# Fitting a nanobody to a ferredoxin-type domain

The target is a protein containing a 4Fe-4S ferredoxin-type domain, a fold known for holding iron–sulfur clusters. The site is a patch of helices and loops that mixes charged and hydrophobic side chains.

Target sequence: MKMAKYKLQADVKKCIGCHSCEIACKQEFHLPVGPMPIRVVKIGPRMINGGLRTDYVPVFCKHCEDAPCIRACPEHALYKRPDGIVMVNKEKCIGCQLCIDACPINAPQFNPELGKIELCNLCAHRIEKGEKPLCVLVCPARCLYFGETTEVNKKMQEIKVKDVFNFK

Starting nanobody: QVQLQESGGGLVQAGGSLRLSCAASGRTDSIKRVAWFRQTPGKEREFVAAIYWTSGNPLYADSVKGRLTISRGNAKNTVSLQMNVLKPDDTAVYYCAALALDGHLYYLYWGQGTQVTVSS

In silico complex, binder last:
């Protein structure tokens, strides 16, 4: 079984809700109003320990090993590259949107201008040239980490350990 | 596991109407959405309409807006496709499909299809 080569991960505690990642992604892929392959979800405000708290979560395709969106696609328009990136073949996509419902985080997005599905592809055209996804580059809070799966996992574990033990 | 059976197909004259039904059995509480597709021999499958199982909210392909209506059927665990002002171009085998949860993953289950033939 082949693990995904690349991983994009958010440290949600750092996200400030600026939406810069959404805008950069929409501009890079020339997307109309509506579809956002990365989108920032607001959670709250809610009362926690006597104070109001609002959290922001960047939501994007996780390029799952066993991708429910691929299994739900009647035309096999969704497929996985050898490196594990889930892609959309728009020529095969018929716009039924079943993949959106199959995804537990609704990562696929409908483009009403094309009648087709849009999905984060980790900026494949950029990473093939050794560049980083645009959402990573534009994030002012630097809350998005991209790289080889093992290196990203290591970084996220370091962040978690520092948080738990109040290590600066 | 979900099983689906379509019914209501047949021969109809242009301008006429048909009501297709999709009956679900098995673990019907696991269904999230039901969709209709159609296919003519030698052509690619075409999305027609979909409906959320619980809420009944519909979605239509642009090619069929205004002529076809998807709804929950009157019978338990059914979905209906009302087809009005039928044209010869609507001739196809119509399939229903259900997106349903099995364990922690969604799967797409298909019916066997029902033939609709529209004569001029």
């Amino acid at each position: 079984m082949k693990m995904a080569k690349y991983k994009l991960q958010a440290d949600v505690k750092k996200c400030i809700g600026c939406h810069s990642c959404e805008i950069a992604c929409k501009q890079e892929f020339h997307l109309p109003v509506g579809p956002m392959p990365i989108r920032v979800v607001k959670i709250g405000p809610r009362m926690i320990n006597g104070g109001l708290r609002t959290d922001y979560v960047p939501v994007f395709c996780k390029h799952c090993e066993d991708a429910p969106c691929i299994r739900a696609c009647p035309e096999h328009a969704l497929y996985k590259r050898p490196d594990g990136i889930v892609m959309v073949n728009k020529e095969k996509c018929i716009g039924c949107q079943l993949c959106i419902d199959a995804c537990p985080i609704n990562a696929p997005q409908f483009n009403p201008e094309l009648g087709k599905i849009e999905l984060c592809n980790l900026c494949a055209h950029r990473i093939e040239k050794g560049e980083k996804p645009l959402c990573v580059l534009v994030c002012p809070a630097r809350c998005l980490y991209f790289g080889e799966t093992t290196e990203v996992n290591k970084k996220m574990q370091e962040i978690k350990v520092k948080d738990v033990f109040n290590f600066k | 596991q979900v099983q689906l059976q379509e019914s209501g197909g047949g021969l109809v004259q242009a301008g006429g109407s048909l009501r297709l039904s999709c009956a679900a059995s098995g673990r019907t509480d696991s269904i999230k959405r039901v969709a209709w597709f159609r296919q003519t021999p030698g052509k690619e499958r075409e999305f027609v309409a979909a409906i959320y199982w619980t809420s009944g909210n519909p979605l239509y392909a642009d090619s069929v807006k205004g002529r076809l209506t998807i709804s929950r059927g009157n019978a338990k665990n059914t979905v209906s496709l009302q087809m009005n002002v039928l044209k010869p171009d609507d001739t196809a085998v119509y399939y229903c499909a259900a997106l349903a949860l099995d364990g922690h993953l969604y799967y797409l289950y298909w019916g066997q299809g029902t033939q609709v033939t529209v004569s001029s």

Numbering runs sequentially along each chain, without an antibody scheme. Nothing here is measured: structures and outcomes are all computer predictions. Each trial mutates the current lead, the best design so far, and its mutations carry forward only if it beats that lead.

## The three CDR loops

Problem: The starting nanobody has no reliable pose, so its contacts are unknown. Would you expect R33→F (CDR1), Y52→N (CDR2) and L99→R (CDR3) to destabilise the complex?

Solution: Yes, it is likely destabilised. Neither design docks convincingly, so the comparison is uncertain and contacts cannot explain it.

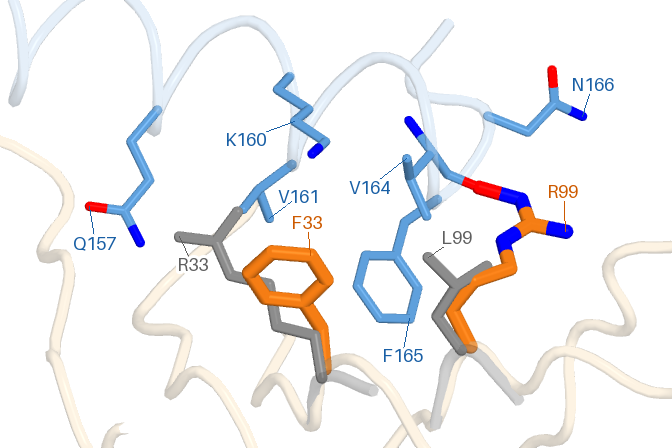
L99→R and R33→F near target K160, V161 and F165, with the old binder overlaid on the new pose (old side chains gray, new orange, target blue). Only one of the repeated predictions is pictured each time, with dashes for its possible hydrogen bonds; the text goes by what most predictions agree on, which may be fewer bonds.

Problem: Binder L105, in CDR3, also has no known partner. Is L105→F a predicted gain, loss or neutral change for binding?

Solution: A gain, and the new lead. F105 rests against target P68, plausibly because aromatic rings stack well on proline.

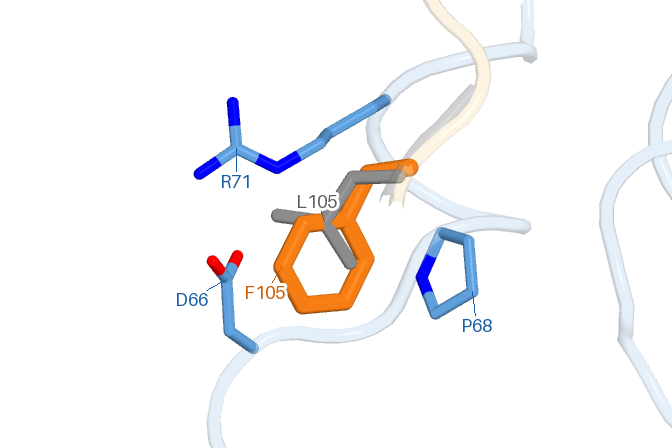
L105→F with target D66, P68 and R71.

Problem: Binder S55, in CDR2, makes no lasting target contact. Is the predicted effect of S55→D on affinity positive, negative or null?

Solution: Positive, so D55 is kept. It finds no partner either, and F105 leaves target P68, so the contacts do not explain the gain.

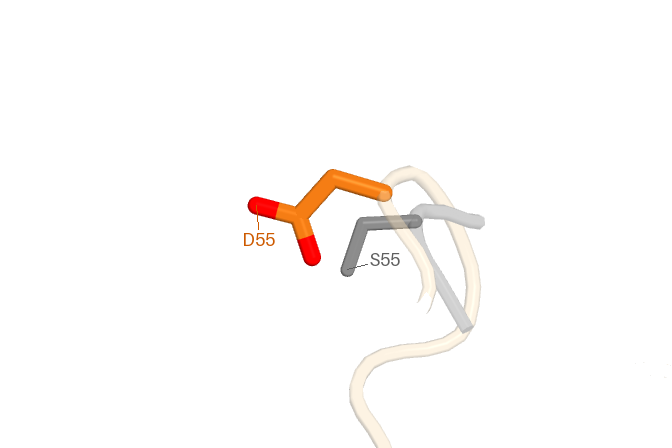
S55→D, with no target residue close enough to draw.

## The loops facing target R71 and D101

Problem: In CDR1, K32 hydrogen-bonds to the backbone of target D101 and R33 forms a salt bridge with that residue. Binder L99 touches target D101 and A102. Is predicted binding preserved, improved or reduced after K32→L, R33→K and L99→F?

Solution: Greatly reduced, with no dependable pose. Lysine keeps the charge at 33 but may lack arginine's reach, though any of the three could be responsible.

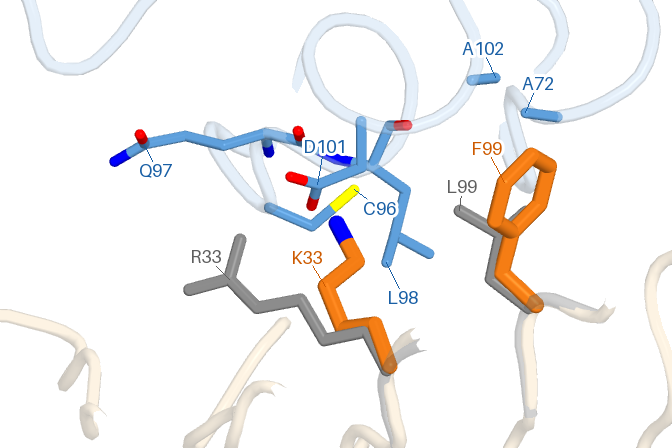
R33→K and L99→F overlaid on the earlier pose, near target L98, D101 and A102.

Problem: In CDR3, F105 and Y107 both lean on target R71, while N57 in CDR2 has no steady partner. Would N57→T, F105→L and Y107→D make predicted binding weaker or stronger?

Solution: Much stronger, and all three carry forward. Binder D107 and D102 form salt bridges with target R71, and L105 spans target D66, P68 and R71. Binder A35 gains target L98, and binder L108 gains target A72. Pairing acids with the arginine is an attractive explanation, but this trial cannot divide the credit.

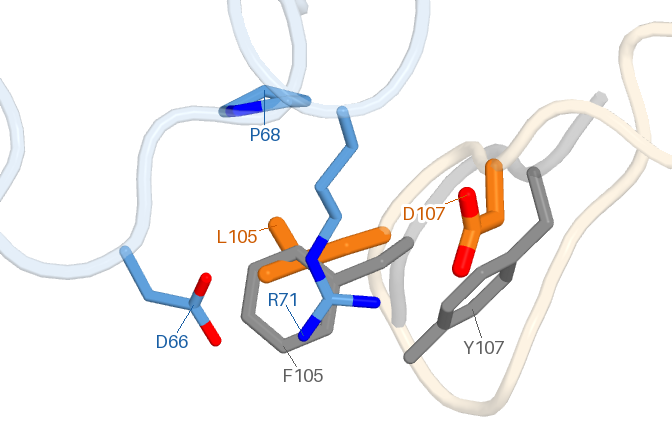
F105→L and Y107→D with target D66, P68 and R71.

Problem: Binder R33 touches target L98 and pairs with D101, binder L99 meets target D101 and A102, and binder D107 pairs with target R71. Would you expect R33→V, L99→H and D107→Y to destabilise the complex?

Solution: Yes, likely severely, and the pose becomes unreliable. Neither valine nor tyrosine can keep its position's salt bridge, which may be why.

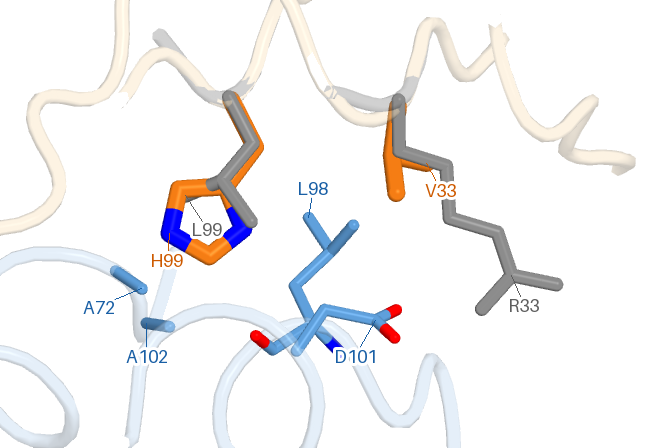
L99→H and R33→V overlaid on the earlier pose, near target L98, D101 and A102.

Problem: Binder K32, R33 and Y52 all hold target D101, the tyrosine through a hydrogen bond. Are K32→S, R33→I and Y52→Q together a predicted gain, loss or neutral change?

Solution: A large loss, with no convincing docking. Removing the positive charges and the tyrosine probably leaves the target's acid poorly partnered.

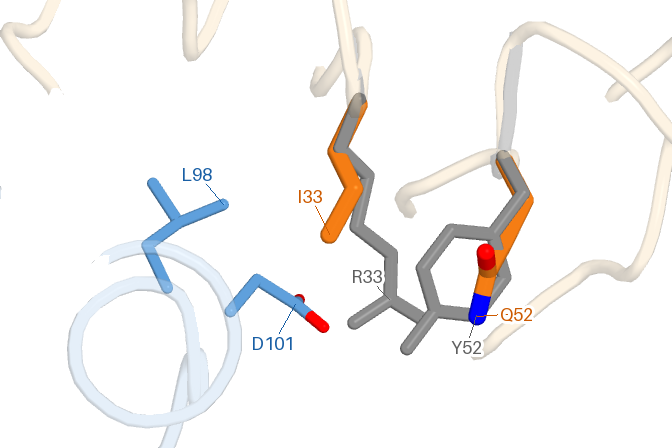
R33→I and Y52→Q overlaid on the earlier pose, near target L98 and D101.

## The hydrophobic patch and its surroundings

Problem: Binder L108, in CDR3, nestles against target A72, P74 and L98. Is the predicted effect of L108→F positive, negative or null?

Solution: Strongly negative, and the binder no longer settles into place. The rigid ring is probably too bulky for a hollow that suits leucine.

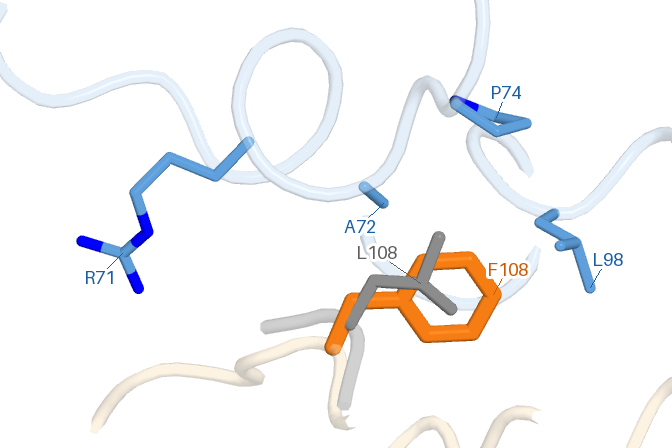
L108→F with target R71, A72, P74 and L98.

Problem: Binder D55 still has no steady partner. Is predicted binding preserved, improved or reduced after D55→T?

Solution: Preserved, so the current lead stays. T55 also stays clear of the target, while framework R45 gains contact with target E75. A charge at 55 seems dispensable here.

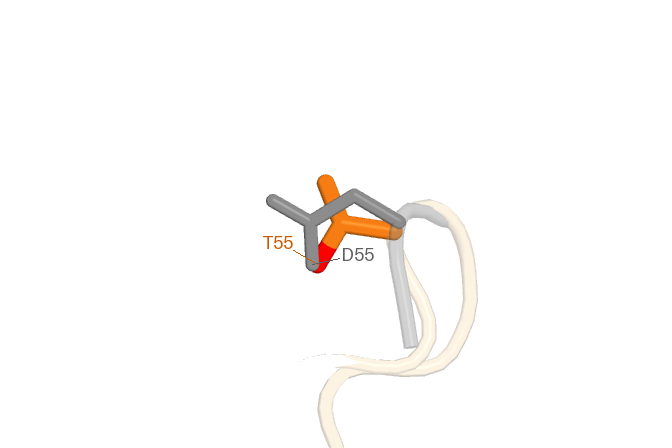
D55→T, with no target residue close enough to draw.

Problem: Binder A35, in CDR1, touches target L98. Would the A35→V variant bind more weakly or more strongly?

Solution: Much more weakly, the model predicts. V35 still touches target L98, binder L99 joins it, and binder R45 meets target E75. But binder D102 loses its salt bridge to target R71, D107 fits less closely there, and L108 leaves target A72. The extra bulk may shift CDR3 out of position.

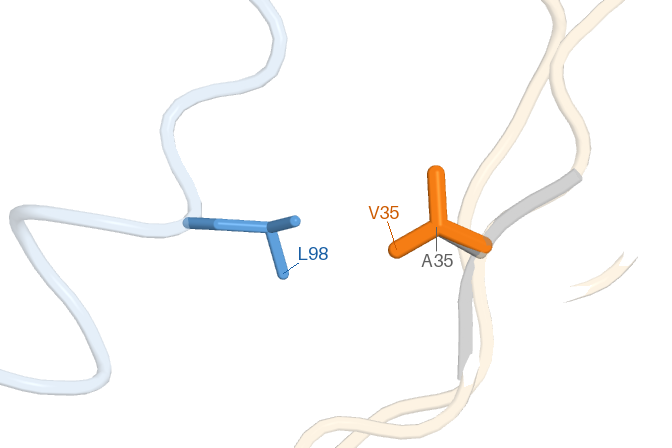
A35→V with target L98.

## CDR2 and CDR3 across the site

Problem: Binder L105 covers target D66, P68 and R71, Y106 touches target A102, and D107 pairs with target R71. Would you expect L105→T, Y106→R and D107→N to destabilise the complex?

Solution: Yes, likely by a wide margin, and no clear pose emerges. The loop sheds hydrophobic surface and turns more positive, probably a poor match for the target's arginine.

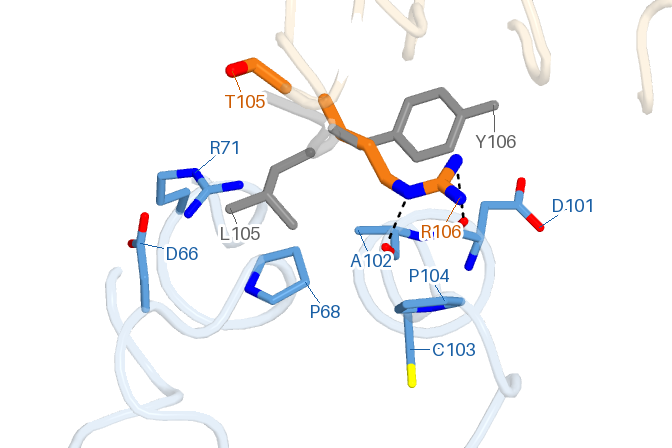
Y106→R and L105→T with target P68, R71, D101 and A102.

Problem: Binder L59, in CDR2, lies against target Q97, while binder L99 and Y106 both touch target A102. Are L59→S, L99→R and Y106→L a predicted gain, loss or neutral change?

Solution: A large loss, with uncertain placement. Arginine may sit badly beside the target's alanine, but its effect is not isolated.

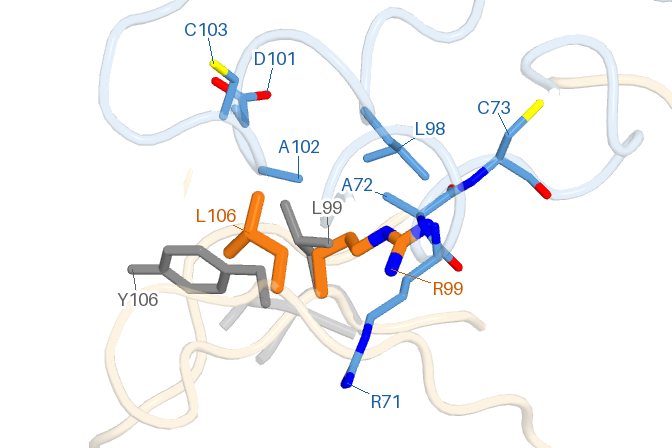
L99→R and Y106→L overlaid on the earlier pose, near target L98, D101 and A102.

Problem: L59→I changes only the branching of the binder side chain touching target Q97. Is the predicted effect positive, negative or null?

Solution: Negative. I59 still reaches target Q97, so the contacts offer no explanation, though branching nearer the backbone may fit less well.

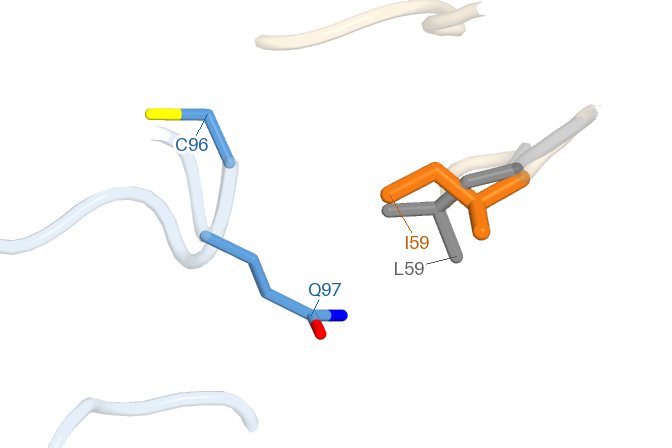
L59→I with target C96 and Q97.

Problem: Binder Y52 hydrogen-bonds to target D101, L105 covers the target's P68 region, and L108 meets target A72, P74 and L98. Is predicted binding preserved, improved or reduced after Y52→M, L105→Q and L108→F?

Solution: Sharply reduced, without a trustworthy pose. L108→F does comparable damage alone, so we learn little about the other two.

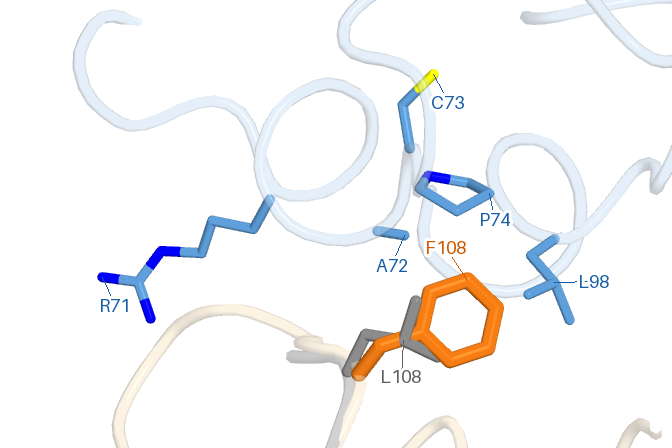
L108→F overlaid on the earlier pose, near target A72, P74 and L98.

Problem: In the current lead, L105 touches target D66, P68 and R71. Would L105→F make predicted binding weaker or stronger in this setting?

Solution: Much weaker. F105 keeps target D66 and R71 but misses P68. Binder L99 gains target A72, but D102 loses its salt bridge, D107 loosens against target R71, and A35 leaves target L98. The ring that helps the unsettled starting design may crowd a loop now arranged around R71.

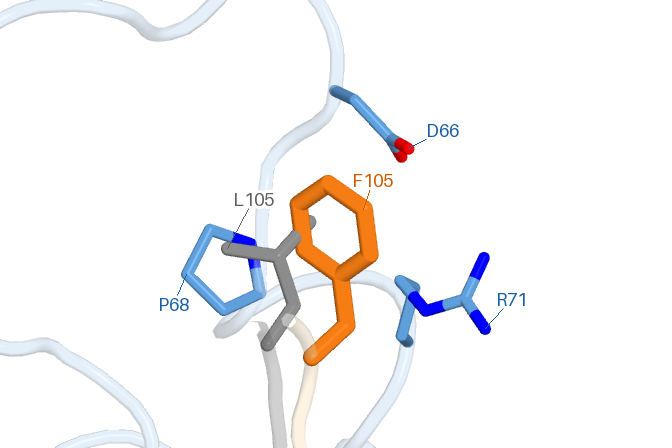
L105→F with target D66, P68 and R71.

Problem: Binder Y52 lies against target D101 and hydrogen-bonds to it. Would you expect Y52→L alone to destabilise the complex?

Solution: Yes, it is likely destabilised. L52 makes no lasting contact, and binder A35 loses target L98. Leucine lacks tyrosine's length and hydroxyl, which probably explains the drop.

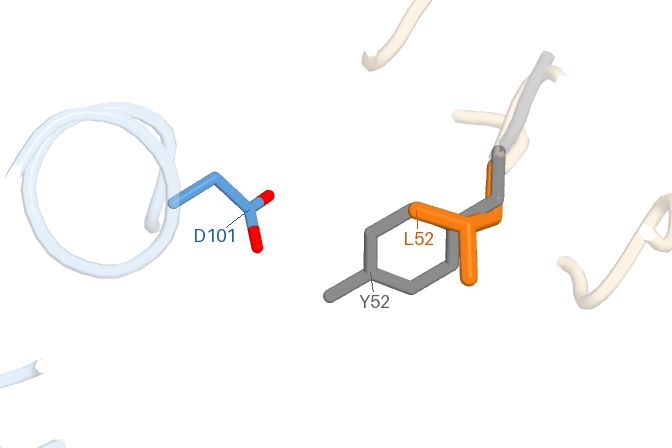
Y52→L with target D101.

Problem: Binder T54 and D55, in CDR2, have no steady partners, while D107 forms a salt bridge with target R71. Are T54→L, D55→S and D107→Y a predicted gain, loss or neutral change?

Solution: A large loss. L54 and S55 remain unpartnered, and Y107 touches and hydrogen-bonds to target R71. Binder D102 loses its salt bridge, L105 leaves target D66, and A35 leaves target L98. A neutral hydroxyl seems a poor substitute for the acid, though the CDR2 mutations may contribute.

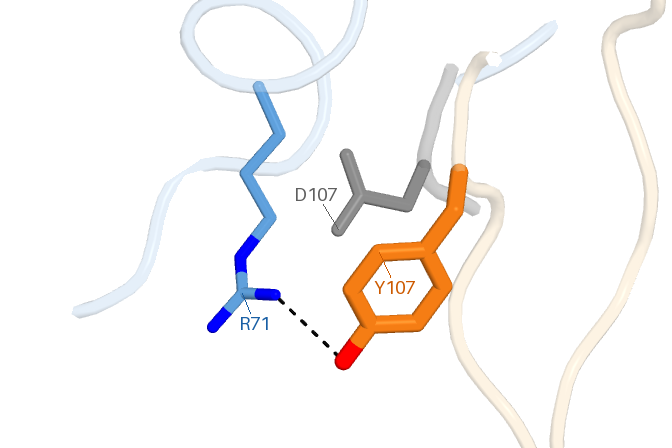
D107→Y with target R71.

## The whole interface

The best design comes from the fifth trial and is predicted to bind far better than the start, in a confident pose. It carries S55→D, N57→T and Y107→D, with position 105 back to leucine.

Final sequence: QVQLQESGGGLVQAGGSLRLSCAASGRTDSIKRVAWFRQTPGKEREFVAAIYWTDGTPLYADSVKGRLTISRGNAKNTVSLQMNVLKPDDTAVYYCAALALDGHLYDLYWGQGTQVTVSS

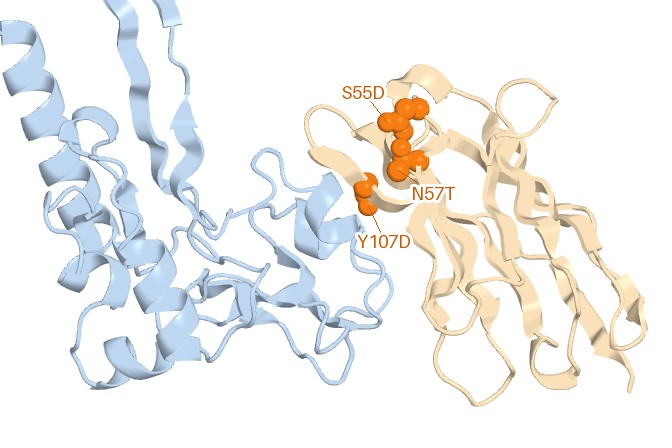
The final complex, target pale blue and binder pale orange, with side chains that differ from the start as orange spheres.

The predictions favor complementary partners for two target charges. Target R71 wants acids, supplied by binder D102 and D107. Target D101 wants positive charge and hydrogen-bond donors, supplied by binder K32, R33 and Y52. Of these, only Y52 is tested alone.

Elsewhere they favor snug hydrophobic contact: a small alanine at binder 35 and leucines at 59, 105 and 108. Binder L99 and Y106 cover target A102. Framework F37, F47 and W110 cover the patch around target P74, I94 and C96, and binder R45 pairs with target E75, though none of these framework residues is varied.

Binder position 55 accepts aspartate or threonine. In this pose, the predictions argue against extra bulk at 35, 105 or 108, isoleucine at 59, and giving up the polar partners of target R71 and D101.